Mutating a minibinder against alkyl hydroperoxide reductase

The target is alkyl hydroperoxide reductase from a Gammaproteobacteria bacterium, possibly just one domain of it.

Target sequence: MASNTLLRGTEFMNTRVIFGFIASVVCATVAQAEGRLKALEKPIPAPALHLTDLEDRLWRTEDLKGQPTIVNFWATWCVPCRQEIPSMENAYQALKGEGIQMLAISVAEEADAVERFEVDYPMSFPVLPDPEGTAGQHWPVRGLPTTFVVNAEGMIVYSVVGPREWDDAELLAQIRELKP

Starting binder: MEKLYNATVYVRLPGEEEIRQYELEGLTEEEVEELKEELEGAERYMLFVYPEDDDNNNVKYYFK

In silico complex, binder last:
Amino acid sequence: MASNTLLRGTEFMNTRVIFGFIASVVCATVAQAEGRLKALEKPIPAPALHLTDLEDRLWRTEDLKGQPTIVNFWATWCVPCRQEIPSMENAYQALKGEGIQMLAISVAEEADAVERFEVDYPMSFPVLPDPEGTAGQHWPVRGLPTTFVVNAEGMIVYSVVGPREWDDAELLAQIRELKP
Amino acid sequence: MEKLYNATVYVRLPGEEEIRQYELEGLTEEEVEELKEELEGAERYMLFVYPEDDDNNNVKYYFK
Repeated sequence: MASNTLLRGTEFMNTRVIFGFIASVVCATVAQAEGRLKALEKPIPAPALHLTDLEDRLWRTEDLKGQPTIVNFWATWCVPCRQEIPSMENAYQALKGEGIQMLAISVAEEADAVERFEVDYPMSFPVLPDPEGTAGQHWPVRGLPTTFVVNAEGMIVYSVVGPREWDDAELLAQIRELKP
Repeated sequence: MEKLYNATVYVRLPGEEEIRQYELEGLTEEEVEELKEELEGAERYMLFVYPEDDDNNNVKYYFK
């Protein structure tokens, strides 16, 4: 049988840090899904959250109930994360008066690093530094950026890897449908 | 038979400003442990490891 395998492995061997791991180093480009968000086959309870935002508000898992929440995982050094910030800001401005929340969790970064970054990239939505990786340990992030959309029951209904145009009308319509 | 893992690696090498990104596929458990050990030599790293054939979002996360 000749198998036409759609392999997703492209190796980049710039691996001085991983020199003893010579057999399996690959770098692959992951194509981003465009357009509508794809719903999870089975919604997943939102994992543990216990982080303080830059305005000193505490966010816990139970705060994700009652309203839909966009939960974004990012880092200041992540190029595609930075590229989607303007559309996230536009989406936030469109949604904030409608009972829809947005949180941006900065993975493995201290508050001061995030605050310095915000000088050049203003973000009006809550930003939650996660310097100890507590949310990162519980939420199934496979790479950055990753965005989870949580419904009012506290269930993840969309899981999105890679950047999106978050202010796209069709995408916003999908999120608005989650309002109770 | 042998469980395999994929990994996404973000790493800053000593003396460099840029973060390098690697996607690693088909790692054995031993190879994941070797990767974790070697990344401790980096200036900074972030590592996501997940089963190759698992859709349950069973991801392990390591960083420095």

Every structure and binding outcome here comes from computation, and none has been measured.

1. The first candidate is Leu27Val, in binder strand 2, where the leucine rests against Phe21 in a target helix. With this mutation in place, predicted affinity is essentially unchanged. The shorter valine makes no lasting contact with the target, which suggests that this contact contributes little. The starting design remains the current lead.

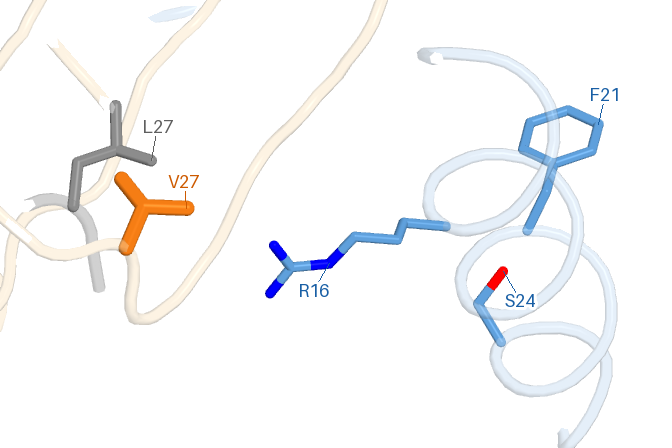
Leu27Val near target Arg16, Phe21 and Ser24, with the old side chain gray, the new one orange and target residues blue. These views use one predicted model apiece and draw its polar contacts as dashes; the text follows the consensus of the predictions, so the two can differ.

2. Phe48Ile replaces a ring in binder strand 3 that lies along target loop residues Val141, Arg142 and Gly143. The mutation is predicted to make the binder bind less well. Isoleucine reaches only Arg142, and as the binder shifts, its Leu27 leaves target Phe21. A branched side chain probably cannot cover the loop as a flat ring does. The mutation is dropped.

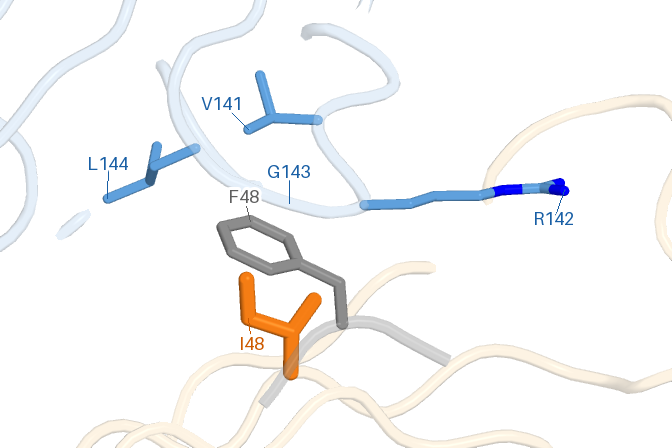
Phe48Ile with target Val141, Arg142, Gly143 and Leu144.

3. Tyr10Asn and Val59Ile come together. Tyr10, in binder strand 1, packs against target Trp77 and Gly143 and hydrogen-bonds to the Leu144 backbone; Val59, in a binder loop, touches target Pro140. In the model, the pair makes binding much weaker. Asn10 keeps only Trp77, while Ile59 adds target Val141 and Arg142, and binder Asp55 gains a salt bridge to Arg142. Losing the tyrosine's ring and hydrogen bond is the likelier cause, though the pairing leaves that open. Neither mutation is kept.

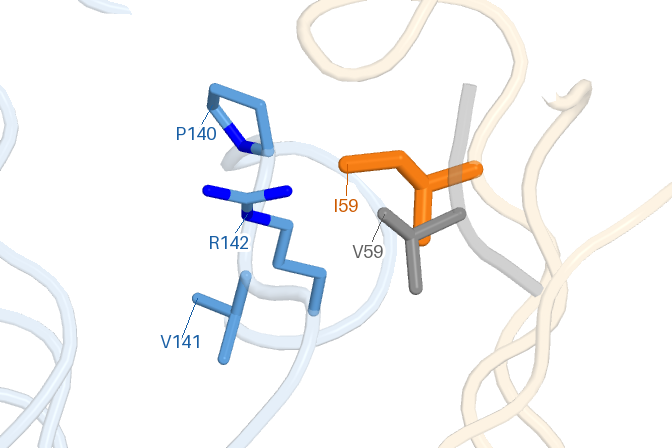
Val59Ile with target Pro140, Val141 and Arg142.

4. Met46Tyr and Tyr50Trp both fall in binder strand 3, where the methionine contacts target Trp77 and Val107 and the tyrosine lies against target Arg142. Compared with the current lead, they bring no real change in predicted binding. Tyr46 hydrogen-bonds to Trp77 and trades Val107 for target Ala108, while Trp50 stays on Arg142. Both swaps may be neutral, or they may cancel. The current lead stands.

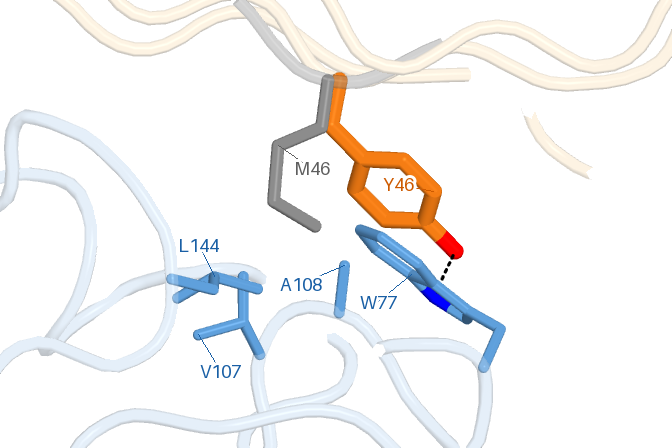
Met46Tyr with target Trp77, Val107, Ala108 and Leu144.

5. Tyr50Trp, at the contact with target Arg142, is now paired with Tyr61Gln in binder strand 4. Tyr61 covers target Val107, Gly133, Gly136 and Gln137, and its backbone hydrogen-bonds to Gln137. Once both mutations are in the sequence, predicted affinity is higher. Trp50 remains against Arg142, Gln61 touches only Gly136, and binder Leu27 loses target Phe21. These contacts do not explain the gain. The broader indole may suit the arginine, or the smaller glutamine may let the binder settle differently, but neither mutation is isolated. This candidate becomes the current lead.

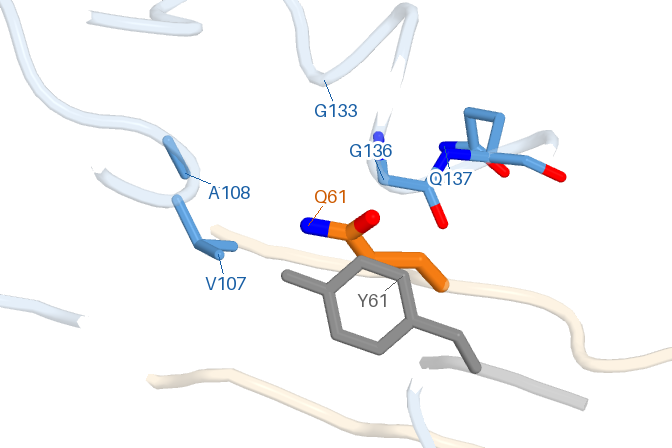
Tyr61Gln with target Val107, Ala108, Gly133, Gly136 and Gln137.

6. Trp50Glu puts an acid in place of the binder's indole beside target Arg142. The prediction is a binder that holds the target less well. Glu50 does form a salt bridge with the arginine, and binder Val59 now touches it too. Charge pairs pay a price for shedding water, so an aromatic face against the guanidinium is plausibly worth more here. Trp50 stays.

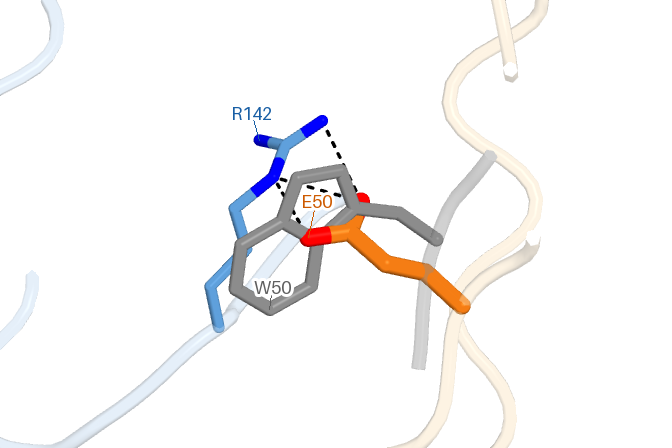
Trp50Glu with target Arg142.

7. Tyr10Glu removes the binder tyrosine that contacts target Trp77 and Gly143 and hydrogen-bonds to the Leu144 backbone. On this prediction, binding would be far weaker. Glutamate retains only Trp77, and a new salt bridge from binder Asp54 to target Arg142 does not compensate. As with asparagine, the ring and the backbone hydrogen bond are gone, and a charge probably sits poorly in these largely nonpolar surroundings. Tyr10 is retained.

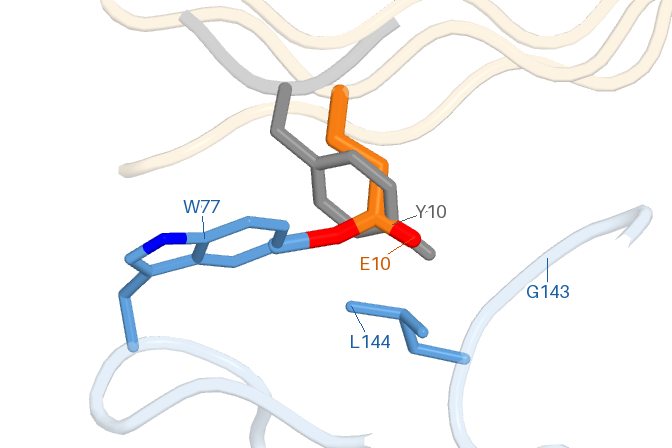
Tyr10Glu with target Trp77, Gly143 and Leu144.

8. The next candidate combines Gln21Asn and Phe48Val. Gln21, in binder strand 2, has no persistent target contact, whereas Phe48 in the current lead spans target Val141 through Leu144. Against that lead, the pair gives diminished binding in the model. Asn21 stays clear of the target and Val48 touches only Arg142, although the shifted binder picks up target Val17, Phe21 and Ile22. The resemblance to Phe48Ile points to the missing ring as the likely cause. Both mutations are set aside.

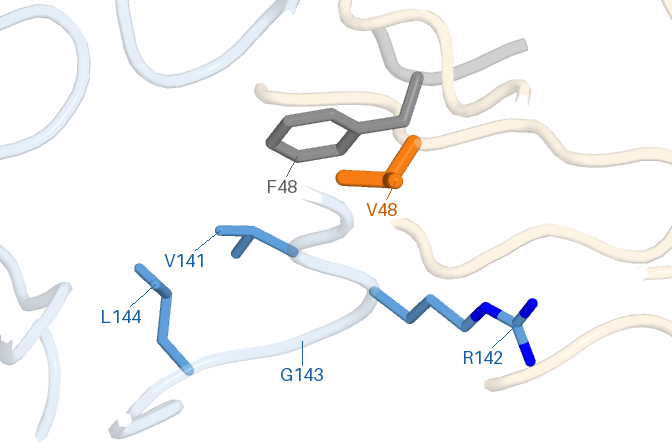
Phe48Val with target Val141, Arg142, Gly143 and Leu144.

9. Tyr22Trp and Phe63Tyr enlarge aromatic residues in binder strands 2 and 4. Tyr22 has no stable contact in the current lead, while Phe63 lies on target Ala108, Glu132 and Gly133. With these mutations, affinity is expected to be lower. Trp22 reaches target Met13. Tyr63 keeps Ala108 and hydrogen-bonds to the target's Pro131 backbone, but leaves Glu132 and Gly133. Its hydroxyl may draw the ring out of position, though Trp22 could also be responsible. Neither is carried forward.

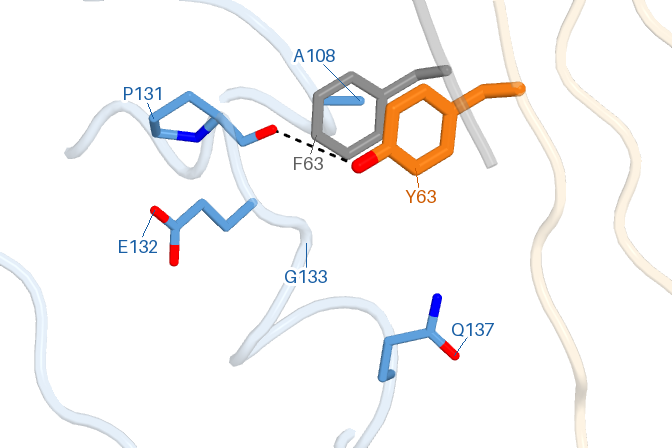
Phe63Tyr with target Ala108, Pro131, Glu132, Gly133 and Gln137.

10. Tyr10Trp is combined with Gln61Ile. Binder Tyr10 sits against target Trp77 and Gly143 with its hydrogen bond to Leu144, and binder Gln61 touches target Gly136. Together the mutations are predicted to make a much poorer binder. Trp10 contacts target Trp77, Cys78 and Pro80, giving up Gly143 and the hydrogen bond. Ile61 adds packing and a backbone hydrogen bond to target Gln137, while binder Phe63 slips off target Gly133. The indole looks the likelier culprit, but this candidate cannot separate the mutations. Both are discarded.

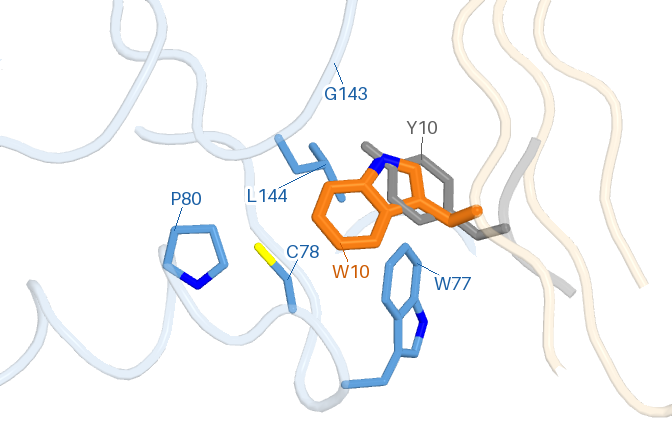
Tyr10Trp, from the double mutant, with target Trp77, Cys78, Pro80, Gly143 and Leu144.

11. Tyr10Trp now appears alone, again replacing the binder's link to target Trp77, Gly143 and the Leu144 backbone. By itself it would make binding far weaker, according to the model. The indole touches target Trp77, Cys78, Pro80 and Leu144, yet misses Gly143 and the hydrogen bond. This mutation is thus enough to account for the previous loss. Asparagine, glutamate and tryptophan all forfeit the same interactions, suggesting that the site needs tyrosine's particular shape and hydroxyl. The current lead is unchanged.

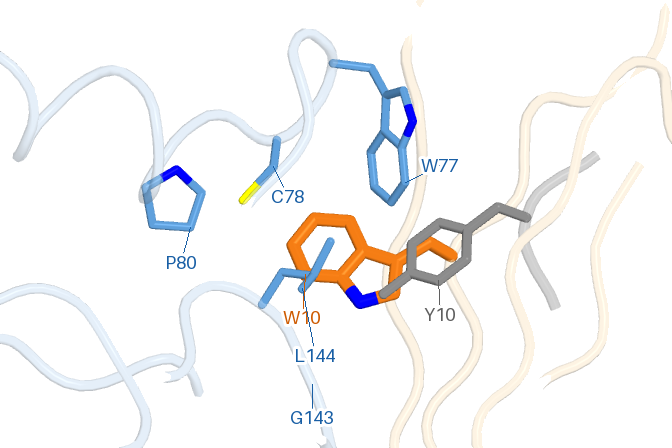
Tyr10Trp, as a single mutation, with target Trp77, Cys78, Pro80, Gly143 and Leu144.

12. Phe63Met swaps the binder ring lying on target Ala108, Glu132 and Gly133 for a flexible chain. Relative to the current lead, it reduces predicted binding. Methionine holds only Ala108. Glycine leaves the target backbone exposed, and a flat ring probably covers such a surface better. Tyr63 lost the same contacts, so how the ring sits seems to matter too. Phe63 stays.

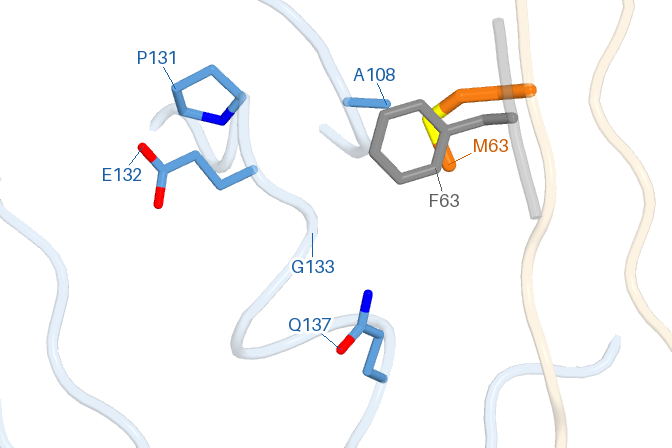
Phe63Met with target Ala108, Pro131, Glu132, Gly133 and Gln137.

13. Glu31Tyr and Phe48His come as a pair. Glu31, in the binder's helix, makes no regular contact in the current lead, and Phe48 runs along target Val141 to Leu144. With both in the sequence, computed affinity is lower. Tyr31 finds target Leu7. His48 touches Val141 and Arg142 and hydrogen-bonds to the Val141 backbone, but loses Gly143 and Leu144. Like isoleucine and valine, this smaller side chain covers less of the loop, a plausible cause although Tyr31 may contribute. Neither mutation is kept.

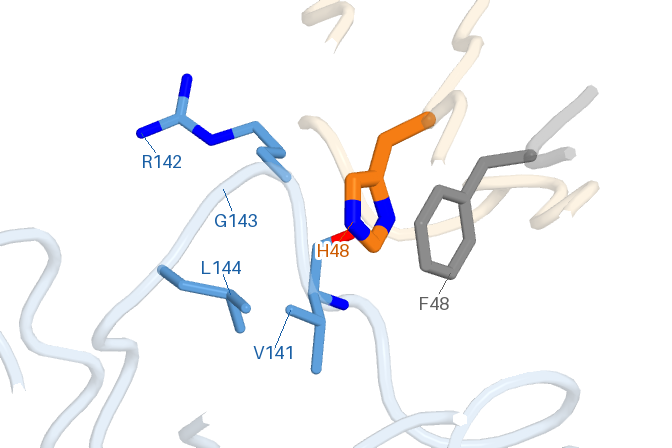
Phe48His with target Val141, Arg142, Gly143 and Leu144.

14. Ile19Phe changes a binder loop residue that leans on target Trp77. The mutation is predicted to make the binder bind better. Phe19 has the same partner, and in the adjusted pose binder Arg44 regains a hydrogen bond to the target's Ala108 backbone, also seen in the starting design. A phenyl ring probably meets the indole more broadly than isoleucine does. This candidate becomes the current lead.

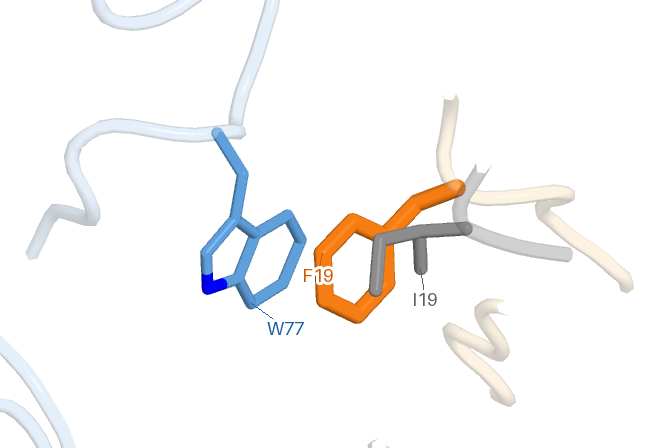
Ile19Phe with target Trp77.

15. Glu23Pro and Met46Val alter binder strands 2 and 3, where Glu23 touches target Val25 and Met46 touches target Trp77 and Val107. On this prediction, the pair would make binding stronger. Pro23 has no lasting target contact, while Val46 keeps both of methionine's partners. Binder Tyr10 now also packs against target Leu144, and binder Phe63 reaches target Pro131. Valine suits a strand and may let these rings seat more closely, but proline could equally have shifted the pose, so neither gets sole credit. Both are kept.

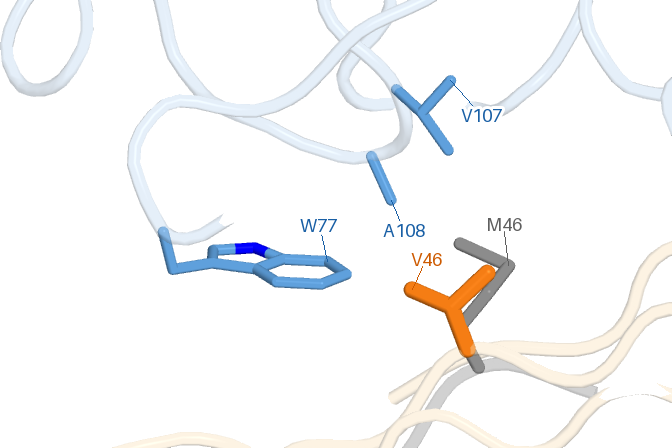
Met46Val with target Trp77, Val107 and Ala108.

The best design overall carries Ile19Phe, Glu23Pro, Met46Val, Tyr50Trp and Tyr61Gln. It is predicted to bind far better than the start, and its interface is modelled with confidence.

Final binder: MEKLYNATVYVRLPGEEEFRQYPLEGLTEEEVEELKEELEGAERYVLFVWPEDDDNNNVKQYFK

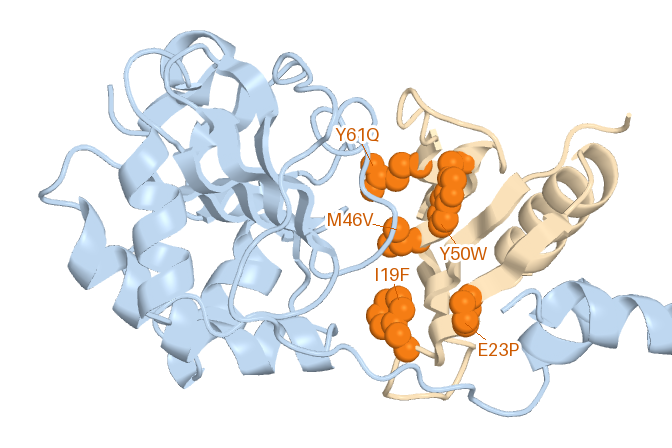
The final complex, with the target pale blue, the binder pale orange and the side chains that differ from the start as orange spheres.

For this target, the predictions favor aromatic side chains fitted against Trp77 and the neighboring loops. Binder position 10 is the most demanding, wanting a tyrosine that contacts target Trp77 and Gly143 and hydrogen-bonds to the Leu144 backbone. The models also prefer phenylalanine at binder positions 19, against target Trp77; 48, along target Val141 to Leu144; and 63, over target Ala108 and Pro131 to Gly133. Binder position 50 does better with an aromatic face on target Arg142 than with an acid.

Valine at binder position 46 and glutamine at 61 fit the best design, though each arrived with another mutation. Binder Thr8 and Arg44 add hydrogen bonds to the target backbone at Arg142 and Ala108, while contacts with the target's Phe21 helix come and go and seem secondary. The predictions argue against replacing Tyr10, shrinking Phe48, or giving up a well-seated ring for a new salt bridge or hydrogen bond.